The target was the dihydroxyacetone kinase subunit DhaK from Riemerella anatipestifer, possibly a single domain of it.

Target sequence: MKKIINTPESFVVEMCQGMAKAHPELEFVEKYKIIKKKEINQEKVTLISGGGSGHEPAHAGFVGNGMLDAAVCGDIFASPSQIQVFNALKLTQSKKGTLMIVKNYSGDLMNFNDAASLAKDEGIQSRGRLCS

Starting antibody Fv, numbered sequentially along each chain: VH: EVQLQESGPSLVKPSQTLSLTCSVTGDTDPFDFWSWIRKFPGNKLEYMGYIDVVGDTYYHPSLKSRISITRDTSKNQYYLQLNSVTTEDTATYYCASTSLPVWGAGTTVTVSS VL: DIVLTQSPATLSVTPGDSVSLSCRASQSVSDGLHWYQQKSHESPRLLIKYIQYLRSGIPSRFSGSGSGTDFTLSINSVETEDFGMYFCQQRNSLPFTFGGGTKLEIK

Backbone model:
Amino acid sequence: MKKIINTPESFVVEMCQGMAKAHPELEFVEKYKIIKKKEINQEKVTLISGGGSGHEPAHAGFVGNGMLDAAVCGDIFASPSQIQVFNALKLTQSKKGTLMIVKNYSGDLMNFNDAASLAKDEGIQSRGRLCS
Amino acid sequence: EVQLQESGPSLVKPSQTLSLTCSVTGDTDPFDFWSWIRKFPGNKLEYMGYIDVVGDTYYHPSLKSRISITRDTSKNQYYLQLNSVTTEDTATYYCASTSLPVWGAGTTVTVSS
Amino acid sequence: DIVLTQSPATLSVTPGDSVSLSCRASQSVSDGLHWYQQKSHESPRLLIKYIQYLRSGIPSRFSGSGSGTDFTLSINSVETEDFGMYFCQQRNSLPFTFGGGTKLEIK
């Protein structure tokens, strides 16, 4: 059976929906395009990353035990928005804080930095680390 | 907490280079962006540019031929140079962080012969 | 460049009044609209990020709303410490730009 061809934006959403169906330990938060672990360990530093979907089918594939706690999926060749990343920080909050793994692109750096500032205003700890 | 303080000359002659320093204390997060913003007489604000965590810069297109933003991370200092100034560059100059946004107190620079 | 037009230019009120300040963008700025307060001889203070997210330490009488091109800063029951200049800023598109400001003054 052939799939109906959809827009690039719906392709990202459909892919993430498929990942969540295939992996019952994960959930897809569709509003913000976040793939995350259903259960977040409150006793560890949580890890998040993300990027544009032309760059990024790989980040969502690294969500799981011993890997990322969440990945934020941007649109094709677009950085995730500050609001998307902010909601990922909220959803992965722990007693130990969250480490953001950020690609060295100015759009990503600014968006993740702004998300961290929004999160800090709500008492959510985070730090960034560049990924080359 | 982070504190930012601008320093430099308060008076610069036309055609000279305006050089300002932003000194940052209390900041232990090297991941931040650092911006320069100016406020003209009449309360008009202009975003001049930034330097990011790896030293890459953005400059407002109207300033691109005259502006330079640099840093010395060992001193936690950020620098603005604006070449070939005119009286229209008279303004209060601010440095600011992005992560908290925290603004410095500002330094007023008058360009006059 | 995206032009932000603030209105009114001046708003004279009595403490206890509730007010709304308008910011209109020349094109969509999506969620990237922020509000600052600046009192005489002080640096700007961020009040609200991304339309509606109140910065820590800012009183809850401040709120923001709007979308796309039309945005509003509301102050419910103005206090004497609230008088000063208010600026909107867009950070959706470079160059980032500011509005011309609204002066909130005592009647």
């Amino acid at each position: 059976m052939k799939k109906i061809i959809n827009t690039p934006e719906s392709f990202v959403v459909e892919m993430c929906q498929g990942m969540a169906k295939a992996h019952p330990e994960l959930e897809f938060v569709e509003k913000y395009k976040i793939i995350k672990k259903k259960e977040i360990n409150q006793e560890k530093v949580t890890l998040i990353s993300g990027g544009g979907s032309g760059h990024e089918p790989a980040h969502a594939g690294f969500v799981g035990n011993g890997m990322l706690d969440a990945a934020v999926c941007g649109d094709i060749f677009a950085s995730p928005s500050q609001i998307q990343v902010f909601n990922a920080l909220k959803l992965t909050q722990s007693k130990k804080g969250t480490l953001m793994i950020v690609k060295n692109y100015s759009g990503d750096l600014m968006n993740f930095n702004d998300a961290a500032s929004l999160a800090k205003d709500e008492g959510i700890q985070s730090r960034g680390r560049l990924c080359s | 907490e982070v504190q930012l303080q601008e320093s430099g000359p308060s008076l610069v002659k036309p055609s000279q280079t305006l050089s300002l320093t932003c000194s940052v204390t209390g900041d232990t997060d090297p991941f931040d962006f650092w911006s320069w913003i100016r406020k003209f007489p009449g309360n008009k604000l202009e975003y001049m540019g930034y330097i990011d965590v790896v030293g890459d810069t953005y400059y407002h297109p109207s300033l691109k031929s005259r502006i330079s933003i640099t840093r010395d991370t060992s001193k936690n200092q950020y620098y603005l140079q604006l070449n070939s100034v005119t009286t229209e560059d008279t303004a209060t100059y601010y440095c600011a962080s992005t992560s908290l946004p925290v603004w410095g107190a500002g330094t007023t620079v008058t360009v006059s012969s | 460049d995206i032009v932000l037009t603030q209105s009114p230019a001046t708003l004279s009120v009595t403490p206890g009044d509730s007010v709304s300040l308008s910011c209109r963008a020349s094109q969509s700025v999506s969620d990237g609209l922020h509000w600052y307060q600046q009192k005489s001889h002080e640096s700007p203070r961020l009040l609200i990020k991304y339309i509606q997210y109140l910065r820590s330490g800012i009183p809850s009488r401040f709120s923001g709303s709007g979308s796309g091109t039309d945005f509003t800063l509301s102050i419910n029951s103005v206090e004497t410490e609230d008088f000063g200049m208010y600026f909107c800023q867009q950070r959706n598109s470079l160059p980032f730009t500011f509005g011309g400001g609204t002066k909130l003054e005592i009647k």

All structures and binding outcomes were computed rather than measured.

## Candidate 1

Relative to the starting design, heavy-chain D32R+D52Y+V54L was predicted to bind worse. In CDR-H2, Asp52 had hydrogen-bonded to target Ser106, whereas Tyr52 rested against target Leu109. Leu54 gave up the valine's contact with target Asn104 and only grazed Leu130, while Arg32 found no steady partner. The larger side chains may have fitted this edge of the site poorly.

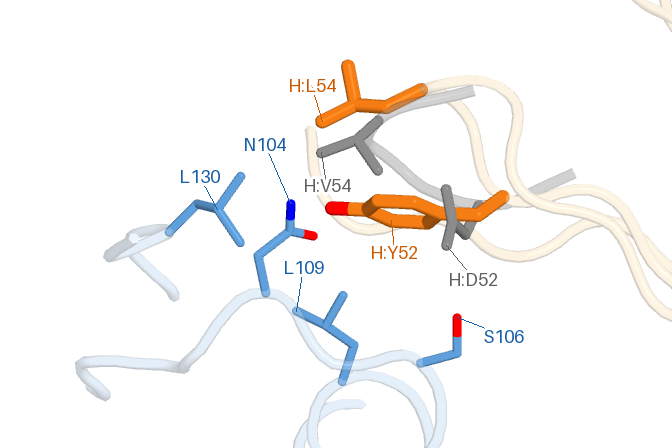
Heavy-chain D52Y+V54L near target Asn104, Ser106, Leu109 and Leu130, with old side chains gray, new ones orange and target residues blue. The close-ups each come from a single predicted structure, whose polar contacts are dashed; some don't hold up in repeat predictions, and the text doesn't count them.

## Candidate 2

Predicted binding after heavy-chain D52Q + light-chain S56N was on par with that of the starting design. Gln52 lost the hydrogen bond to target Ser106, suggesting that this bond was dispensable. Asn56 lay against target Asp121, as the serine had. Neither edit was kept.

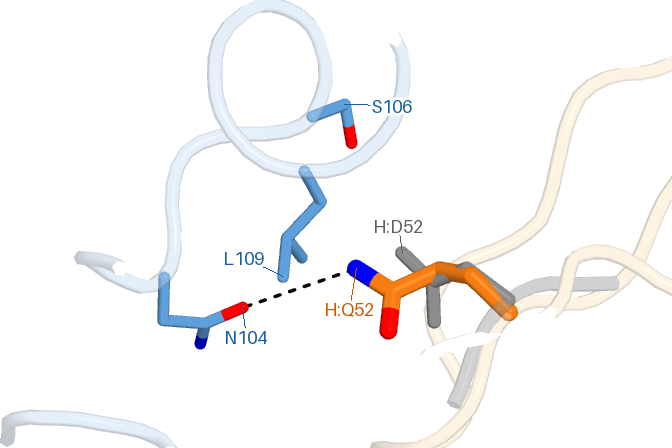
Heavy-chain D52Q near target Asn104, Ser106 and Leu109.

## Candidate 3

Versus the starting design, heavy-chain F33D + light-chain K49H was expected to bind about equally well. Asp33 in CDR-H1 kept the phenylalanine's contact with target Met110 but traded packing on Leu109 for a hydrogen bond to Asn113. Framework His49 hydrogen-bonded to target Asp121, whereas the lysine had bonded to Ser117. Gains and losses may have cancelled, and the starting design stayed.

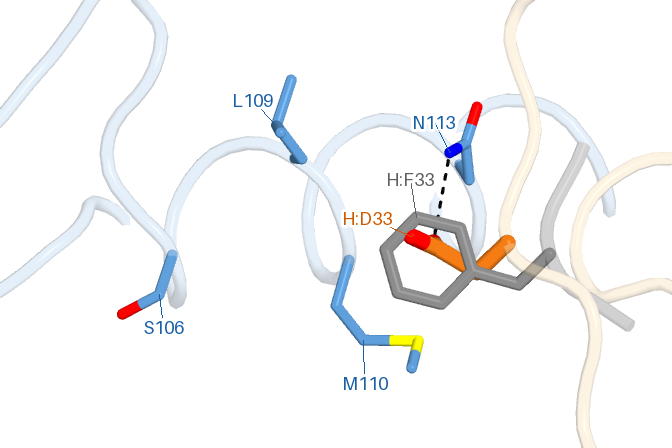
Heavy-chain F33D near target Ser106, Leu109, Met110 and Asn113.

## Candidate 4

Light-chain D31A+F96L was predicted to weaken binding relative to the starting design. Position 31 only brushed target Ile83 before and after. In CDR-L3, however, Phe96 had packed against target Met110, and leucine made no steady contact. Losing that cover over a hydrophobic side chain was the likelier cause.

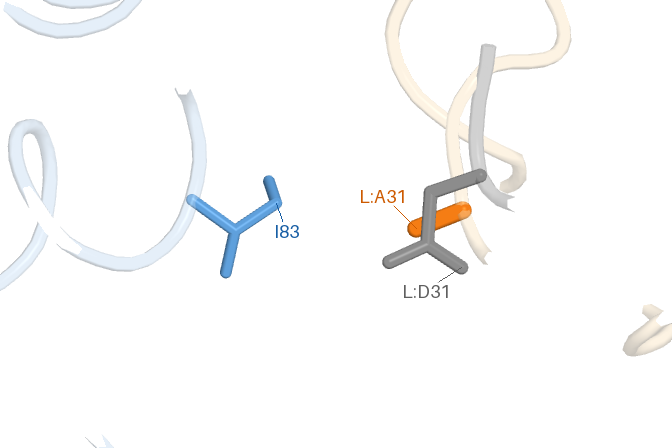
Light-chain D31A beside target Ile83.

## Candidate 5

Modelled binding after heavy-chain F31D+S99Y was far worse than that of the starting design. No reliable pose emerged, so the new contacts were unknown. Phe31 had covered target Val102, Leu109, Gly128 and Leu130, a nonpolar patch where a carboxylate would be costly to bury. Tyrosine also added bulk in CDR-H3, where the backbone of Ser99 had bonded to target Ser117.

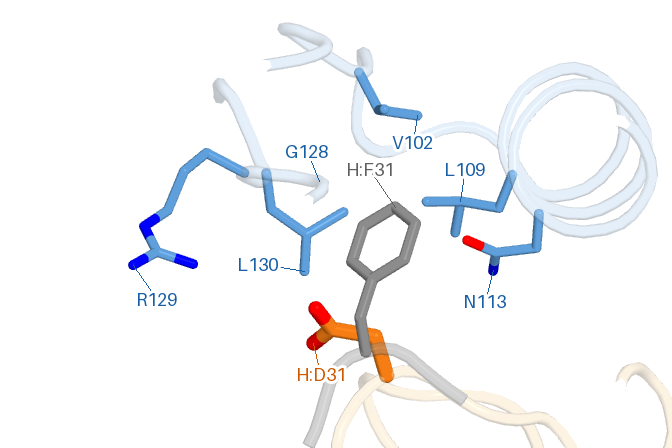
Heavy-chain F31D with target Val102, Leu109, Asn113, Gly128, Arg129 and Leu130.

## Candidate 6

Versus the starting design, heavy-chain D56N+P101D was predicted to bind better. Neither original residue had made steady contact. Asn56 merely skimmed target Asn104, but Asp101 in CDR-H3 hydrogen-bonded to target Ser117, whose bond to the heavy-chain Ser99 backbone disappeared. Heavy-chain Thr98 also gained packing on target Met110. A carboxylate is a good partner for a serine hydroxyl, although the two edits were not tested separately. Both were carried forward in what became the best design so far.

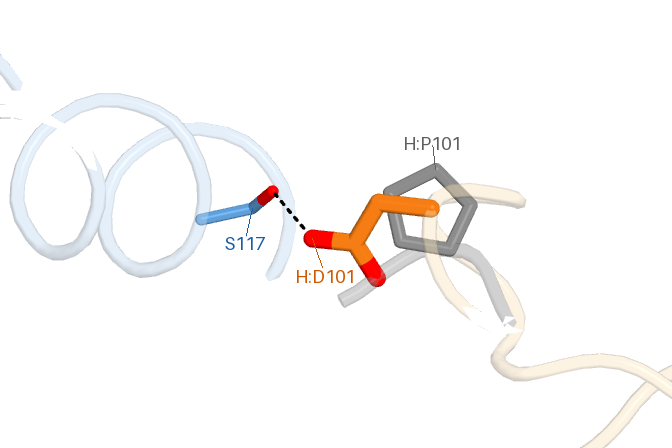
Heavy-chain P101D beside target Ser117.

## Candidate 7

Relative to the best design so far, heavy-chain D52I+S99P was expected to bind worse. Both positions touched the target only lightly before and after. Nearby, heavy-chain Thr98 came away from target Met110 and heavy-chain Val53 from target Leu130. Proline restricts the backbone and may have disturbed CDR-H3.

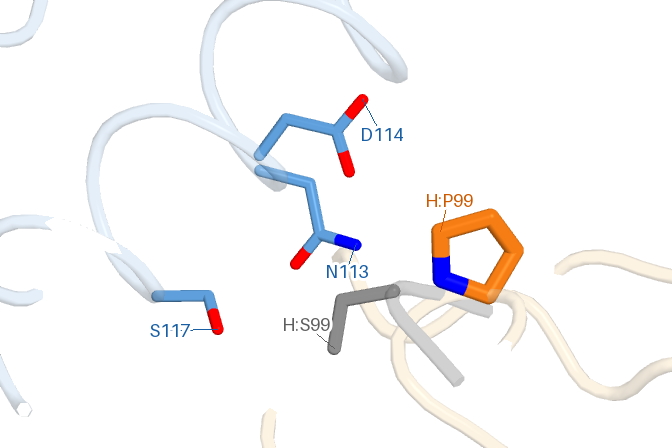
Heavy-chain S99P near target Asn113, Asp114 and Ser117.

## Candidate 8

Predicted binding after light-chain Y53R+R91K fell below that of the best design so far. Tyr53 in CDR-L2 had packed against target Ile83, Phe86 and Leu118, all of which arginine only grazed. Lys91 preserved the salt bridge to target Asp114, so the loss of an aromatic ring from a hydrophobic patch seemed the better explanation.

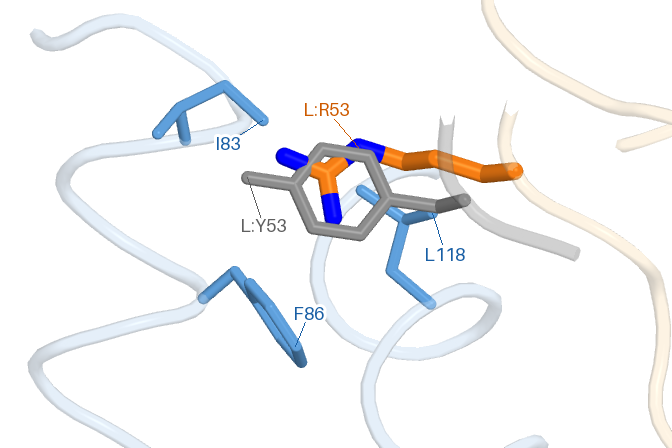
Light-chain Y53R with target Ile83, Phe86 and Leu118.

## Candidate 9

Versus the best design so far, heavy-chain F33V+S99P was predicted to bind far worse. Phe33 had spanned target Leu109, Met110 and Asn113, but valine reached only Met110, and Pro99 made just glancing contacts. Heavy-chain Asp101 also ended up near target Asp114, so repulsion may have compounded the lost packing.

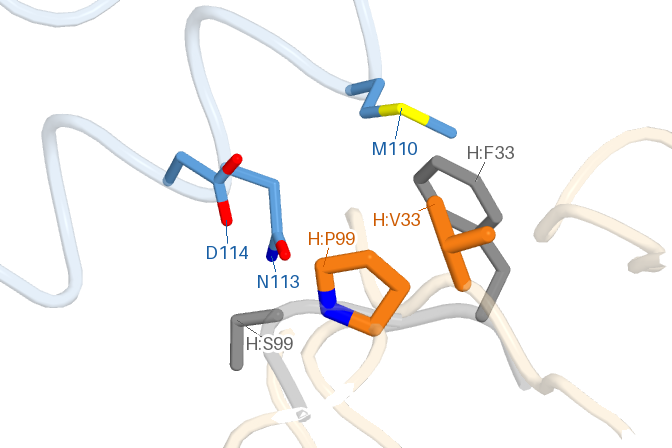
Heavy-chain F33V+S99P near target Met110, Asn113 and Asp114, with the old binder laid onto the new pose.

## Candidate 10

Heavy-chain P30D + light-chain Y50Q+R91S was expected to bind worse than the best design so far. Gln50 retained much of the tyrosine's packing but lost its hydrogen bonds to target Gln82 and Asp114. Ser91 could not replace the arginine's salt bridge to Asp114, and Asp30 only brushed target Arg127 and Gly128. Leaving the target's aspartate without its positive partner probably contributed, even though heavy-chain Ser99 now bonded to it.

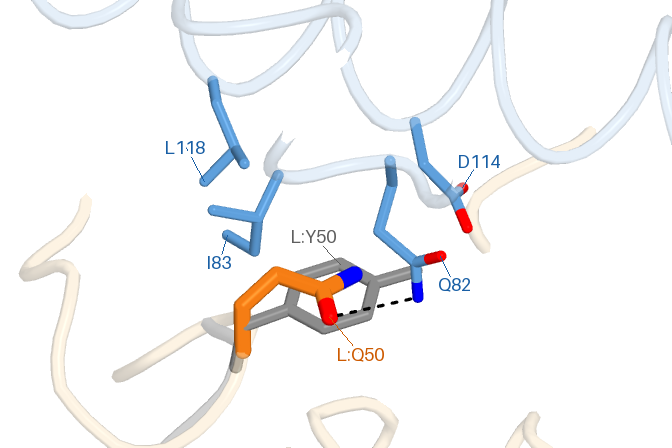
Light-chain Y50Q with target Gln82, Ile83, Asp114 and Leu118.

## Candidate 11

Modelled binding after heavy-chain F33Y+Y50E+V53P was worse than that of the best design so far. Tyr33 kept the ring's packing and added hydrogen bonding to the target backbone at Ser106 and Met110. However, Glu50 largely lost the tyrosine's contact with Met110, and Pro53 left target Leu130. The salt bridge from light-chain Arg91 to target Asp114 also broke. These losses apparently outweighed the new bonds.

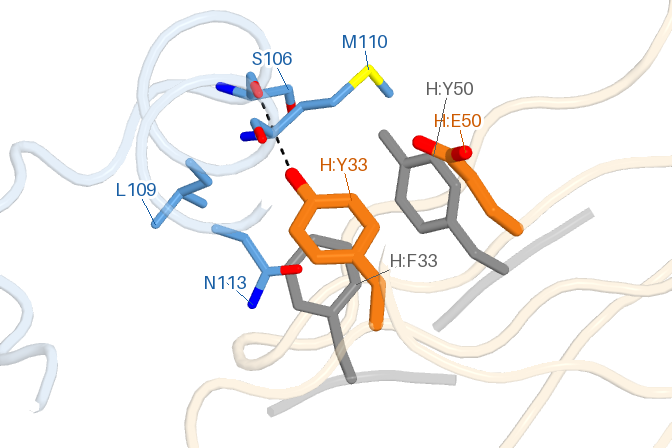
Heavy-chain F33Y+Y50E with target Ser106, Leu109, Met110 and Asn113.

## Candidate 12

Versus the best design so far, heavy-chain S99R + light-chain K49E was predicted to bind far worse. The complex could not be modelled with confidence. Lys49 had bonded to target Ser117, packed against Leu118 and formed a salt bridge with Asp121, which glutamate would be expected to repel. Arginine may also have been too large for the serine's place beside the target helix.

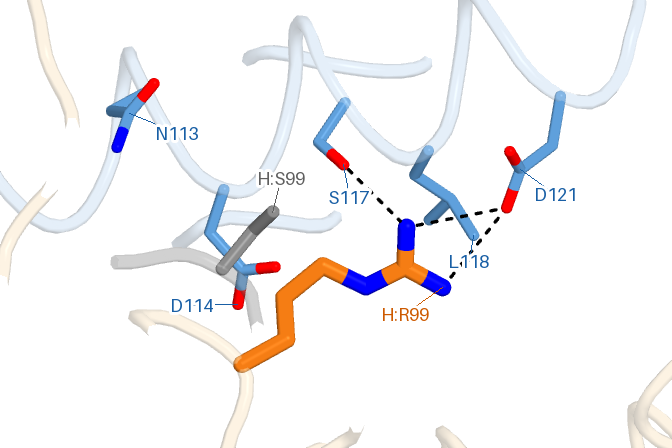
Heavy-chain S99R with target Asn113, Asp114, Ser117, Leu118 and Asp121.

## Candidate 13

Relative to the best design so far, heavy-chain S99P + light-chain I51A was expected to bind worse. Light-chain position 51 had no steady target contact in either form, and Pro99 skimmed the same residues as serine. Packing of heavy-chain Thr98 on target Met110 was again lost, hinting at a loop distorted by proline, though the direct contacts explained little.

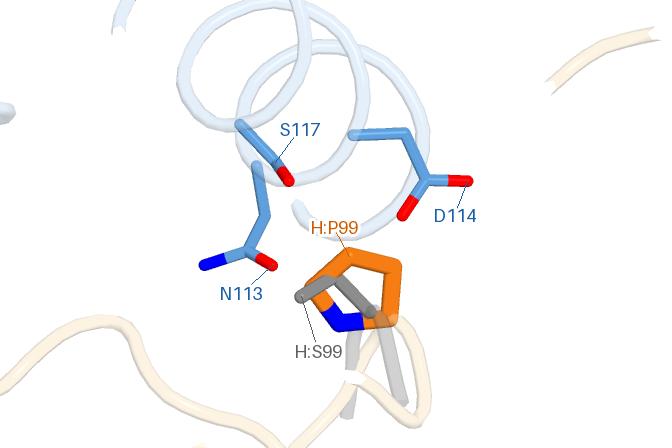
Heavy-chain S99P near target Asn113, Asp114 and Ser117.

## Candidate 14

Predicted binding after heavy-chain F31L + light-chain Y50D+S56R was better than that of the best design so far. Leu31 kept the phenylalanine's contacts with target Val102, Leu109 and Gly128, extended to Arg129 and Leu130, and bonded through its backbone to Asn113. Heavy-chain Thr28 and Asp29 gained hydrogen bonds to the target strand at Arg127 and Gly128, suggesting that leucine let CDR-H1 settle closer.

In the light chain, Asp50 kept the hydrogen bond to target Gln82 but lost contact with Asp114, which heavy-chain Ser99 now bonded. Arg56 added a hydrogen bond to the backbone of target Lys120 and placed a positive charge beside Asp121. No edit could be credited alone, and all three were carried forward.

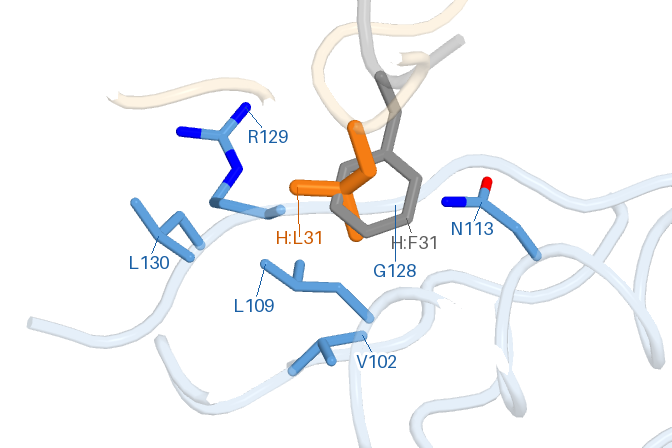
Heavy-chain F31L with target Val102, Leu109, Asn113, Gly128, Arg129 and Leu130.

## Candidate 15

Versus the best design so far, heavy-chain Y50F+D101E was predicted to bind about equally well. Phe50 still covered target Met110 and also touched Ser106, suggesting that the ring mattered more than the hydroxyl. Glu101 kept the bond to target Ser117 but approached the like-charged Asp121, and CDR-H1 lost some contacts with the target strand. Neither edit was kept.

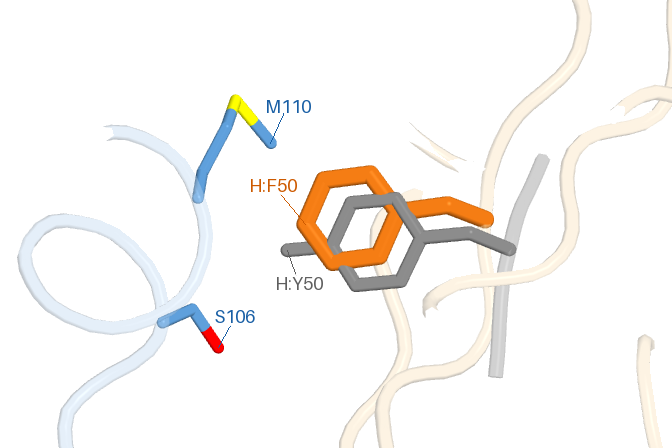
Heavy-chain Y50F with target Ser106 and Met110.

## Candidate 16

Heavy-chain Y50S + light-chain D50T was expected to bind far worse than the best design so far. Heavy-chain Ser50 no longer reached target Met110. Light-chain Thr50 gained packing on target Leu118 but lost the aspartate's hydrogen bond to Gln82. Either loss could have contributed.

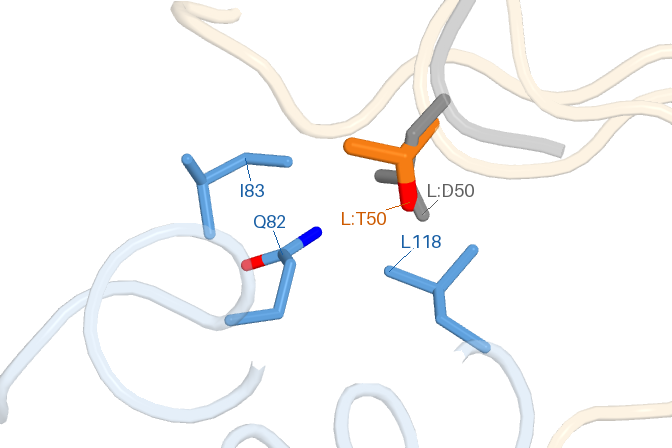
Light-chain D50T with target Gln82, Ile83 and Leu118.

## Candidate 17

Modelled binding after heavy-chain S99P + light-chain D50M+R56Y was worse than that of the best design so far. Pro99 lost the serine's hydrogen bond to target Asp114, and Met50 lost the aspartate's bond to target Gln82, although both gained packing. Tyr56 bonded through its backbone to target Asp121, but the arginine's charge and its bond to target Lys120 were gone. The added packing apparently did not make up for these polar contacts.

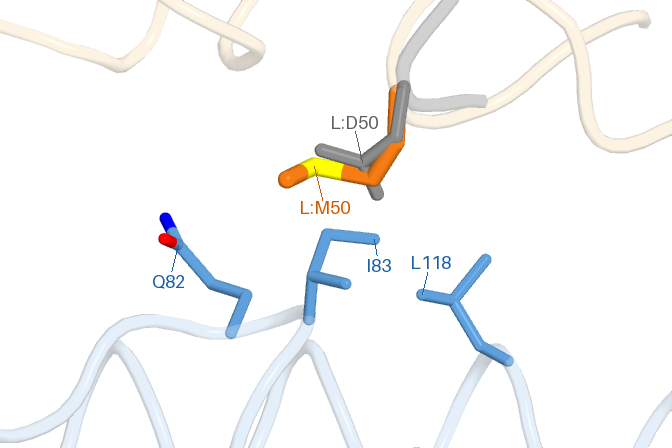
Light-chain D50M with target Gln82, Ile83 and Leu118.

## The final design and what the predictions favored

Candidate 14 was the best overall, carrying heavy-chain F31L+D56N+P101D and light-chain Y50D+S56R. It was predicted to bind far better than the starting design, with moderate confidence in the modelled interface.

Final sequence: VH: EVQLQESGPSLVKPSQTLSLTCSVTGDTDPLDFWSWIRKFPGNKLEYMGYIDVVGNTYYHPSLKSRISITRDTSKNQYYLQLNSVTTEDTATYYCASTSLDVWGAGTTVTVSS VL: DIVLTQSPATLSVTPGDSVSLSCRASQSVSDGLHWYQQKSHESPRLLIKDIQYLRRGIPSRFSGSGSGTDFTLSINSVETEDFGMYFCQQRNSLPFTFGGGTKLEIK

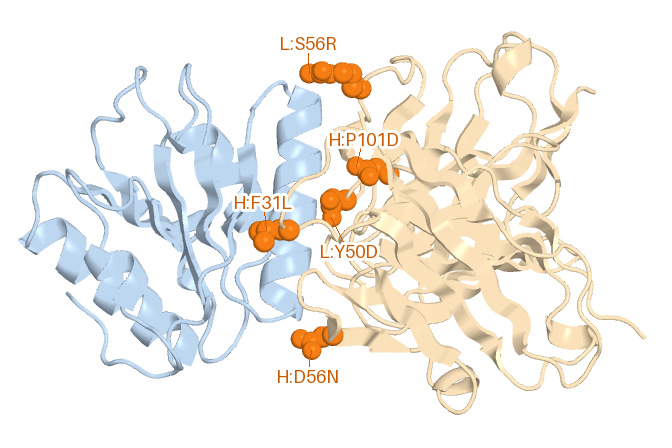
The whole final complex, with the target pale blue, the binder pale orange and side chains that differ from the start as orange spheres.

Because edits always came in groups, preferences at single positions remained inferences. The predictions favored covering the target's hydrophobic surfaces: leucine at heavy-chain 31 for Val102, Leu109 and Leu130, aromatic rings at heavy-chain 50 and light-chain 96 for Met110, and tyrosine at light-chain 53 for Phe86 and Leu118. Phenylalanine suited heavy-chain 33, although a candidate with a hydrogen-bonding aspartate there held level.

Around these patches, the predictions favored matched polar partners: a positive charge at light-chain 91 and serine at heavy-chain 99 for target Asp114, a carboxylate at heavy-chain 101 for target Ser117, and a hydrogen-bonding side chain at light-chain 50 for target Gln82. Basic residues at light-chain 49 and 56 suited the region around target Asp121.

The changes to avoid, on these predictions, were proline or bulky residues at heavy-chain 99, acidic residues at heavy-chain 31 or light-chain 49, and removal of the rings at heavy-chain 50 or light-chain 53 and 96.